The binder covers a helical patch on an N-acetyltransferase from Phyllobacteriaceae, a surface where alanines and leucines lie among a few polar side chains. The binder itself is a 75-residue minibinder. Every structure here is modeled, and every effect on binding is predicted from those models rather than measured.

Target sequence: MKLRPATAEDARLLFDWRNEPLTRAMSVSTEPVTWEAHLQWLSARLARPEPGLYICEDNGSARGMVRIDDDQISYSIDLNFRGKGAATRMLMLARHHFGPKRARIKRSNEASAKAAMKAGHTVEYIKD

Starting binder: SEEARREIEEAARRFVRGELRKLREEKGPGLSEEEIVRYTFRPFLIWLRMLGLLPPSLSDEEYEEILRRAIRRAR

This is the structural model for those sequences.
Amino acid sequence: MKLRPATAEDARLLFDWRNEPLTRAMSVSTEPVTWEAHLQWLSARLARPEPGLYICEDNGSARGMVRIDDDQISYSIDLNFRGKGAATRMLMLARHHFGPKRARIKRSNEASAKAAMKAGHTVEYIKD
Amino acid sequence: SEEARREIEEAARRFVRGELRKLREEKGPGLSEEEIVRYTFRPFLIWLRMLGLLPPSLSDEEYEEILRRAIRRAR
Repeated sequence: MKLRPATAEDARLLFDWRNEPLTRAMSVSTEPVTWEAHLQWLSARLARPEPGLYICEDNGSARGMVRIDDDQISYSIDLNFRGKGAATRMLMLARHHFGPKRARIKRSNEASAKAAMKAGHTVEYIKD
Repeated sequence: SEEARREIEEAARRFVRGELRKLREEKGPGLSEEEIVRYTFRPFLIWLRMLGLLPPSLSDEEYEEILRRAIRRAR
């Protein structure tokens, strides 16, 4: 399992993950995005000197994403790979590369909060 | 090719429509064309790459001119 910087070629993958209904429900922002809005966000993000956007790969396959905004971490796991300690392992890898971060997690999302704490990140609970 | 240029021009118009809205919100109204180009040119090239329109059919100067024309139309 490794983290690599996201590129423009990841646009569809990131879009599909961002708009997956369970991922949206557990995210800070629950609104779906259009393809055009996604591409505009991604183009601006990747244009930064330090985009802070990473793809987590396992055996050459993309399994999730990590986003770093200063002291905050956001992440998602592909639906097909959830529940096998994948989130904890990915978040440990992120801690190794970027140090401990603050994760804003809905209180109802106990699995995400446990994974972040096990990986050594701080959890900031937010309203459902 | 002429078809590729037309596709890039259409993509530029869509890109600019969204970006000017965002820039107005972030930087306020009244940005000059030069300021808008400075903020948007690198994102514009990444936008074209994501659409599959960036392989070297045009120079950077030509891409910039296309972006400038789209900005003038949208303002």

The binder's second helix supplies most of the starting interface through Arg42, Pro43, Ile46, Trp47 and Met50, while Arg14 on its first helix pairs with target Glu36. Each substitution is made in the current lead, the best binder so far, beginning with this starting design.

## Step 1: position 22

According to the prediction, the lysine 22 to tyrosine variant binds the target worse than the current lead. Lys22, on the first helix, only grazes target Gln40, Trp41 and Ala44. With the aromatic ring there, the binder cannot be placed reliably, a result those slight contacts do not explain.

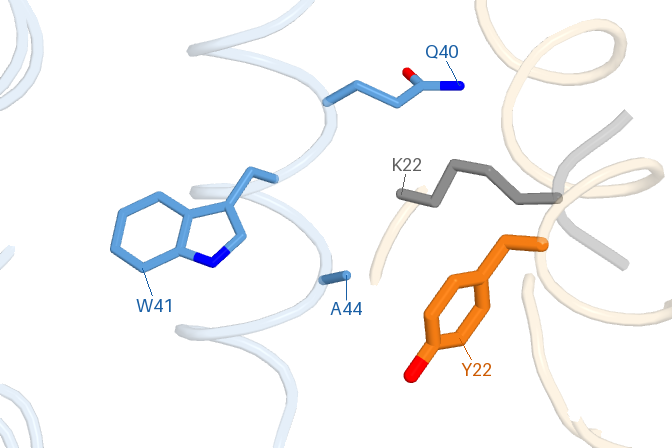
Lysine 22 to tyrosine, with the old side chain gray, the new one orange, and target Gln40, Trp41 and Ala44 blue. Dashes in these pictures mark polar contacts in a single prediction; the description keeps to bonds found in a majority of the models.

## Step 2: position 22

Given lysine 22 to isoleucine, the variant is expected to fall short of the current lead in binding. Again no dependable binding arrangement emerges. Both replacements remove a flexible, charged side chain, which may suit the rim of the interface in this design.

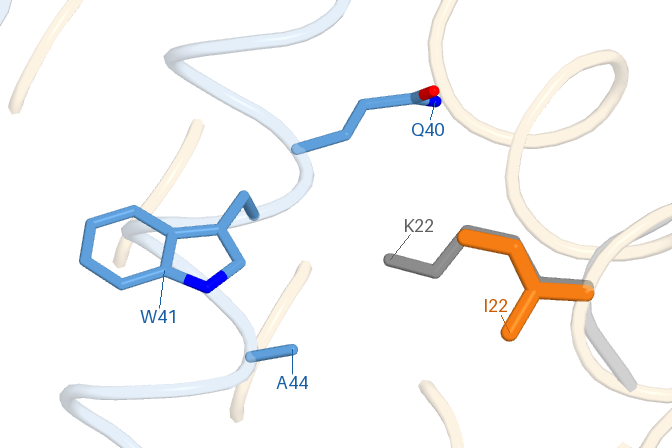
Lysine 22 to isoleucine, overlaid on the earlier pose beside target Gln40, Trp41 and Ala44.

## Step 3: position 43

Consider proline 43 to tyrosine, which is predicted to worsen binding. The binder's compact proline rests against target Ser43, Ala44 and Ala47. The variant's placement is uncertain, but a large ring plausibly needs more room than this close approach allows.

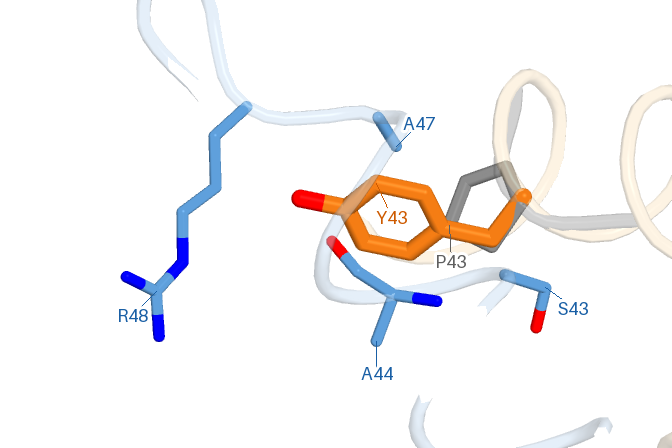
Proline 43 to tyrosine, overlaid on the earlier pose beside target Ser43, Ala44, Ala47 and Arg48.

## Step 4: position 14

By the prediction, the arginine 14 to histidine variant binds about as well as the current lead. Arginine forms a salt bridge with target Glu36, which the shorter, mostly neutral histidine scarcely reaches. The bridge therefore seems to contribute little, though with no gain from the change, arginine stays.

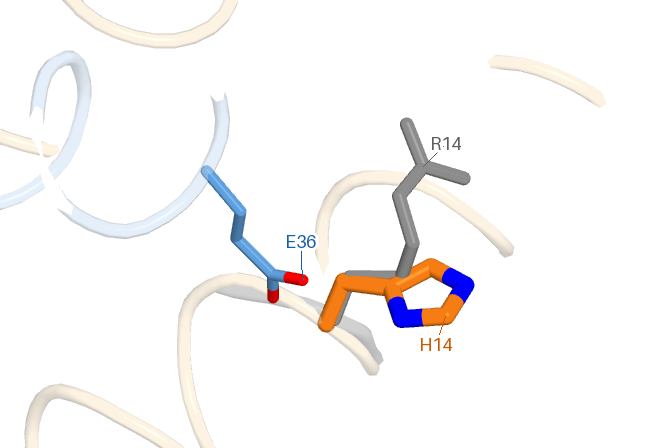
Arginine 14 to histidine beside target Glu36.

## Step 5: position 43

With proline 43 to isoleucine, the variant is expected to bind less well than the current lead. Proline's fit against target Ser43, Ala44 and Ala47 gives way to an unresolved arrangement. Isoleucine is nonpolar too, so its branched bulk may be the difficulty.

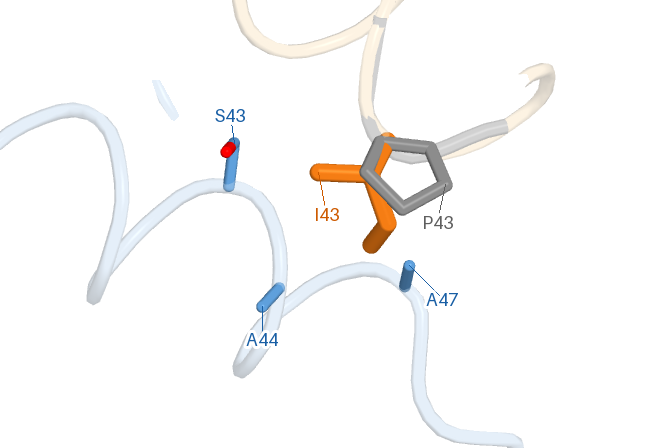
Proline 43 to isoleucine, overlaid on the earlier pose beside target Ser43, Ala44 and Ala47.

## Step 6: position 46

Take isoleucine 46 to arginine, which weakens predicted binding. The binder's Ile46 nestles against target Ser43, Leu46 and Ala47, and the variant finds no convincing fit. This largely nonpolar patch probably offers little to compensate for burying a charge.

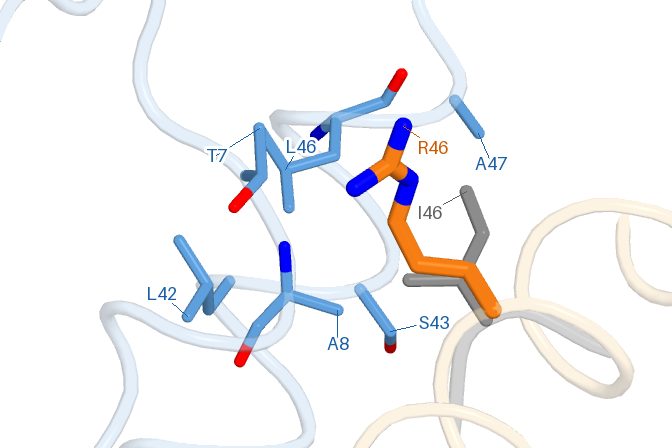
Isoleucine 46 to arginine, overlaid on the earlier pose near target Ala8, Ser43, Leu46 and Ala47.

## Step 7: position 18

According to the prediction, the glycine 18 to histidine variant binds worse than the current lead. Gly18, on the first helix, lightly brushes target Gln40. Adding a ring where there was no side chain may crowd that residue, although the variant's model is too uncertain to show it.

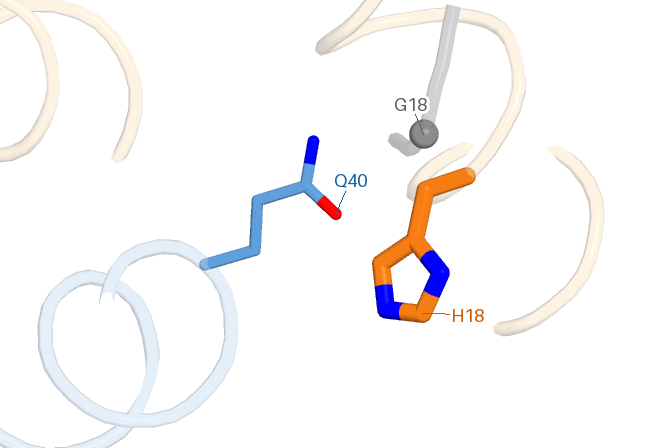
Glycine 18 to histidine beside target Gln40.

## Step 8: position 19

Given glutamate 19 to aspartate, the variant is expected to trail the current lead in binding. Glu19, also on the first helix, only just reaches target Gln40, and the variant has no reliable placement. Aspartate holds the same charge on a shorter arm, perhaps leaving it poorly placed to meet the target's amide.

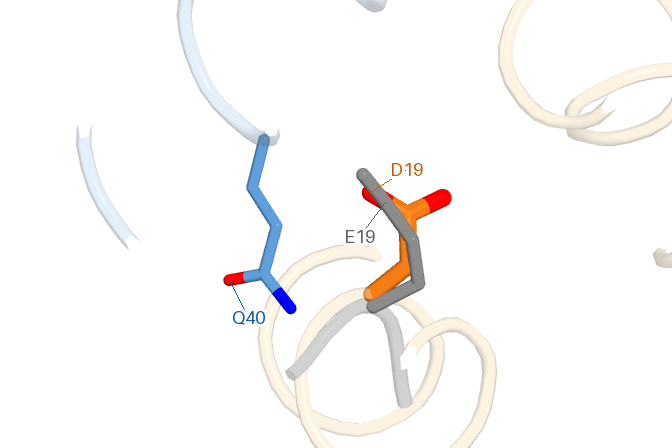
Glutamate 19 to aspartate beside target Gln40.

## Step 9: position 46

Consider isoleucine 46 to leucine, which worsens modeled binding. The packing against target Ser43, Leu46 and Ala47 can no longer be established. Leucine matches isoleucine in size and nonpolar character but branches farther from the backbone, suggesting that shape matters here.

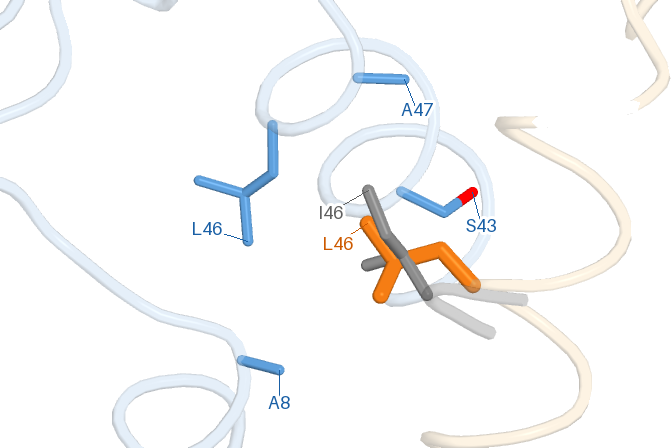
Isoleucine 46 to leucine beside target Ala8, Ser43, Leu46 and Ala47.

## Step 10: position 50

The prediction has the methionine 50 to tyrosine variant binding worse than the current lead. Met50 lies among target Ala8, Ala11, Leu39, Leu42 and Ser43, whereas the tyrosine variant has no clear bound position. A flexible methionine can probably follow this mostly hydrophobic surface in a way that a rigid, hydroxyl-tipped ring cannot.

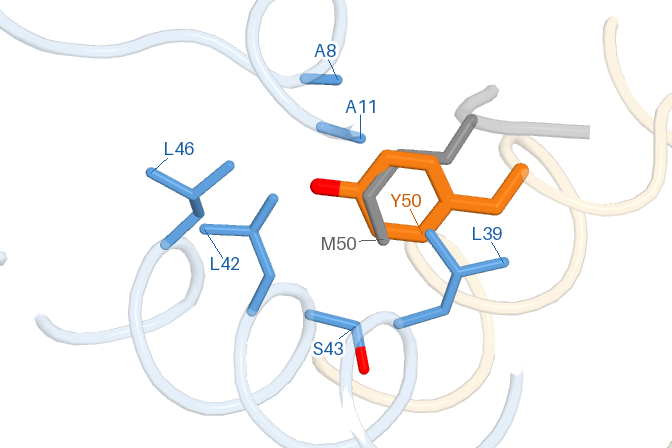
Methionine 50 to tyrosine among target Ala8, Ala11, Leu39, Leu42, Ser43 and Leu46.

## Step 11: position 42

With arginine 42 to isoleucine, binding is expected to fall below that of the current lead. The binder's Arg42 leans on target Ala47 and hydrogen-bonds to its backbone. An isoleucine side chain cannot make that bond, which may be why the modeled complex becomes doubtful.

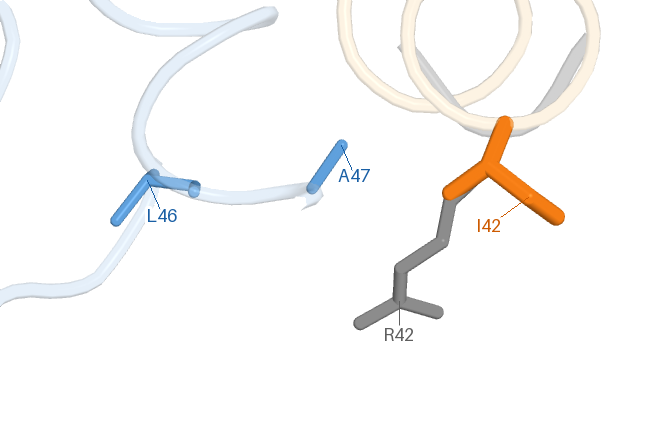
Arginine 42 to isoleucine beside target Leu46 and Ala47.

## Step 12: position 43

Take proline 43 to asparagine, which is predicted to weaken binding. No trustworthy contacts replace those of proline with target Ser43, Ala44 and Ala47. Even this modest amide may be too large or too polar to sit against the alanines.

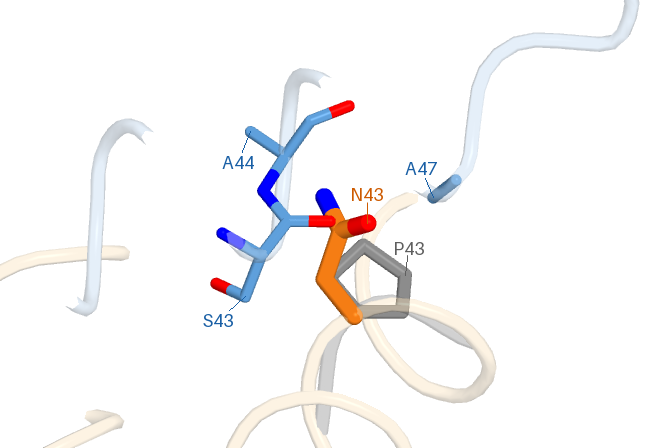
Proline 43 to asparagine, overlaid on the earlier pose beside target Ser43, Ala44 and Ala47.

## Step 13: position 43

According to the prediction, the proline 43 to aspartate variant binds worse than the current lead. Its position on the target is unresolved. Occupying proline's place against target Ser43, Ala44 and Ala47 would presumably strip water from the carboxylate without supplying a countercharge.

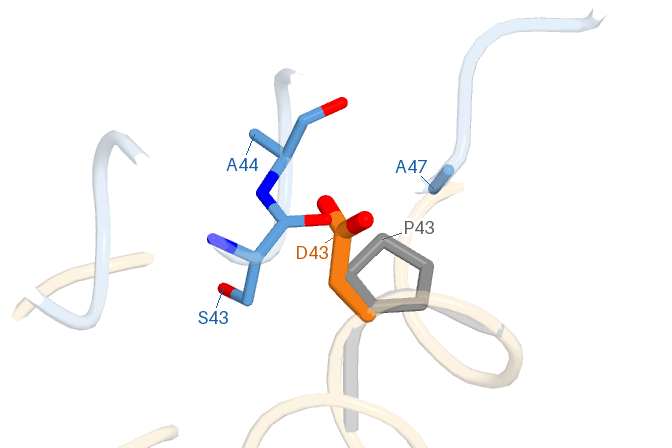
Proline 43 to aspartate, overlaid on the earlier pose beside target Ser43, Ala44 and Ala47.

## Step 14: position 46

Given isoleucine 46 to threonine, the variant is expected to bind more weakly than the current lead. Threonine keeps the branch near the backbone but offers less nonpolar surface to target Leu46 and Ala47, and no secure fit emerges. Together with leucine and arginine, it suggests that this site needs both isoleucine's shape and its hydrophobicity.

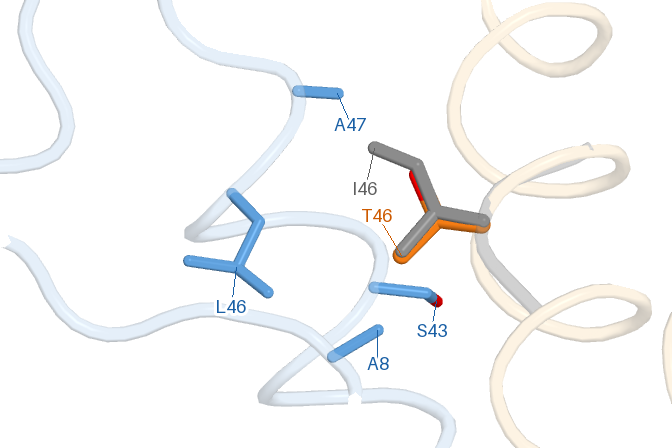
Isoleucine 46 to threonine beside target Ala8, Ser43, Leu46 and Ala47.

## Step 15: position 19

Consider glutamate 19 to glutamine, which greatly improves predicted binding. Where glutamate only skimmed target Gln40, glutamine forms a hydrogen bond with it. Unlike aspartate, it keeps the original reach and trades the charge for an amide that can both donate and accept, which probably explains the gain. The binder's Arg42 stops packing against target Ala47, but the variant still becomes the current lead.

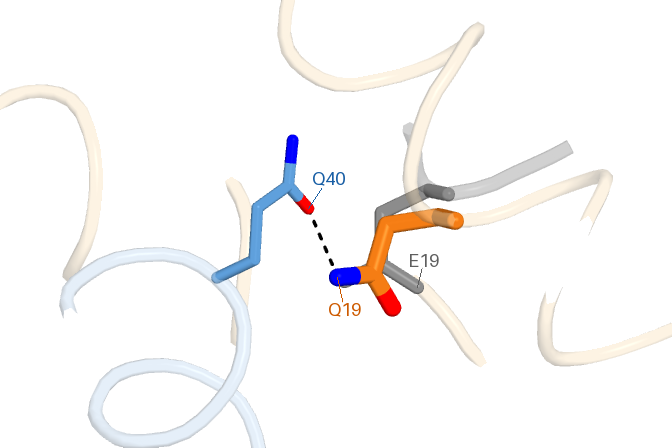
Glutamate 19 to glutamine beside target Gln40.

## Step 16: position 15

By the prediction, the phenylalanine 15 to asparagine variant binds worse than the current lead. The backbone of Phe15, on the first helix, hydrogen-bonds to target Gln40, while Asn15 makes only glancing contact with target Gln40 and Ser43. The binder also loses the bond from Gln19 to target Gln40 and the packing of Pro43 against target Ser43, although its Arg49 now meets target Ala8. The ring may help position the helix, so that removing it disturbs even a backbone bond. Phenylalanine stays.

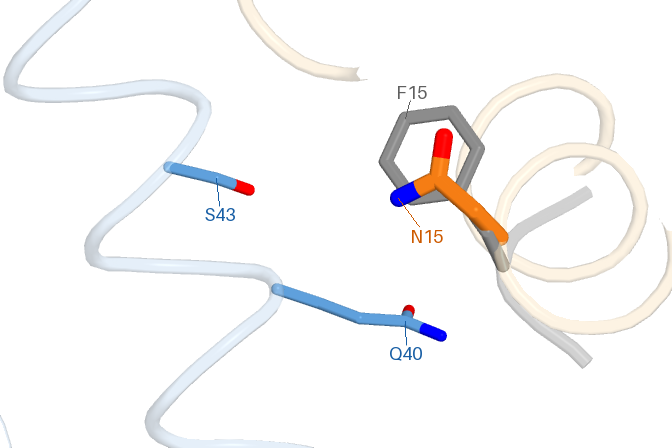
Phenylalanine 15 to asparagine beside target Gln40 and Ser43.

## Step 17: position 22

With lysine 22 to tyrosine, now alongside Gln19, the variant is expected to roughly equal the current lead in binding. A faint contact with target Trp41 is exchanged for one with target Ala44, and lysine is retained. The same substitution was unfavorable in step 1, so a better-anchored interface may be more tolerant at its rim.

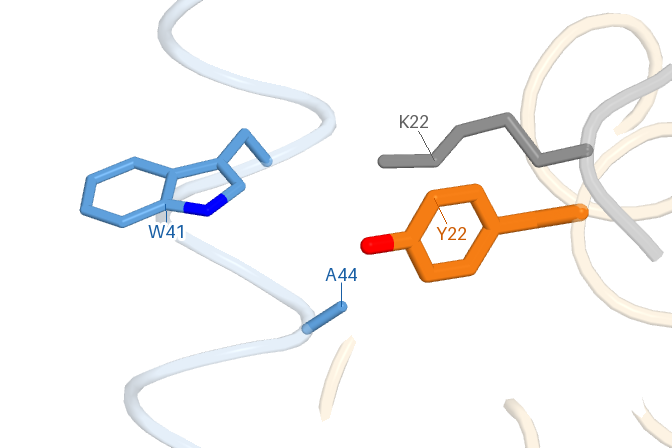
Lysine 22 to tyrosine beside target Trp41 and Ala44.

## Step 18: position 43

Take proline 43 to alanine, which strengthens predicted binding by a large margin. Proline touches target Ser43, Ala44 and Ala47, whereas alanine packs only against the serine, and the binder's Arg42 regains its packing against target Ala47. A methyl group may let the helices settle together where tyrosine, isoleucine, asparagine and aspartate could not. All of these restore the backbone NH that proline lacks, so that alone cannot explain the gain. Alanine is carried forward.

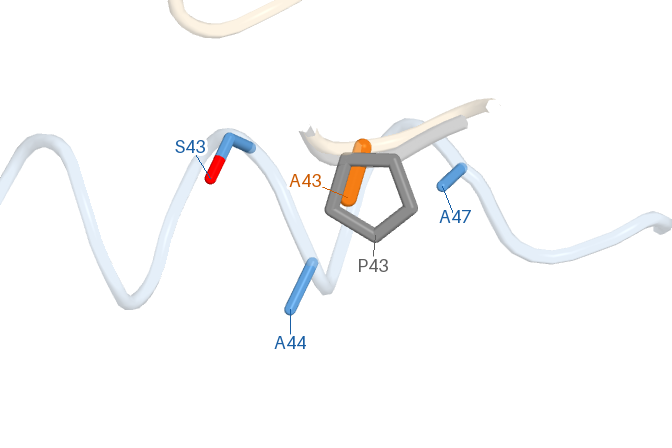
Proline 43 to alanine beside target Ser43, Ala44 and Ala47.

## What the target wants

The best design overall combines glutamate 19 to glutamine with proline 43 to alanine, and is predicted to bind far better than the start, with a confidently modeled interface.

Final binder: SEEARREIEEAARRFVRGQLRKLREEKGPGLSEEEIVRYTFRAFLIWLRMLGLLPPSLSDEEYEEILRRAIRRAR

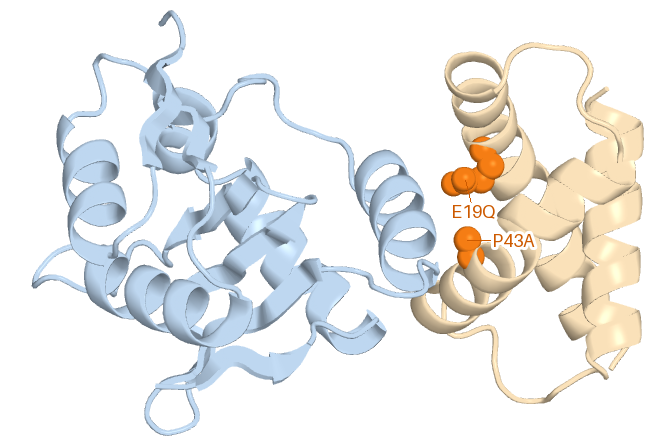
The whole final complex, with the target pale blue, the binder pale orange, and the changed side chains, Gln19 and Ala43, as orange spheres.

On the binder's first helix, the predictions favor hydrogen bonding around target Gln40. A neutral Gln19 engages both its side chain and its backbone, and the backbones of binder Arg14 and Phe15 bond to it as well. Phenylalanine at 15 and glycine at 18 are worth keeping, while the salt bridge to target Glu36 appears dispensable.

On the second helix, they favor closely fitted packing: a small alanine at 43 against target Ser43, isoleucine at 46 against target Leu46 and Ala47, and a flexible methionine at 50 among target Ala8, Leu39 and Leu42. Binder Arg42 rests on target Ala47, and binder Trp47 covers target Glu36, Leu39 and Gln40, though no step tests that tryptophan.

The predictions argue against an acidic side chain at binder position 19, bulky or polar ones at 43, rings at 18 or 50, isoleucine at 42, and even a conservative change of shape at 46.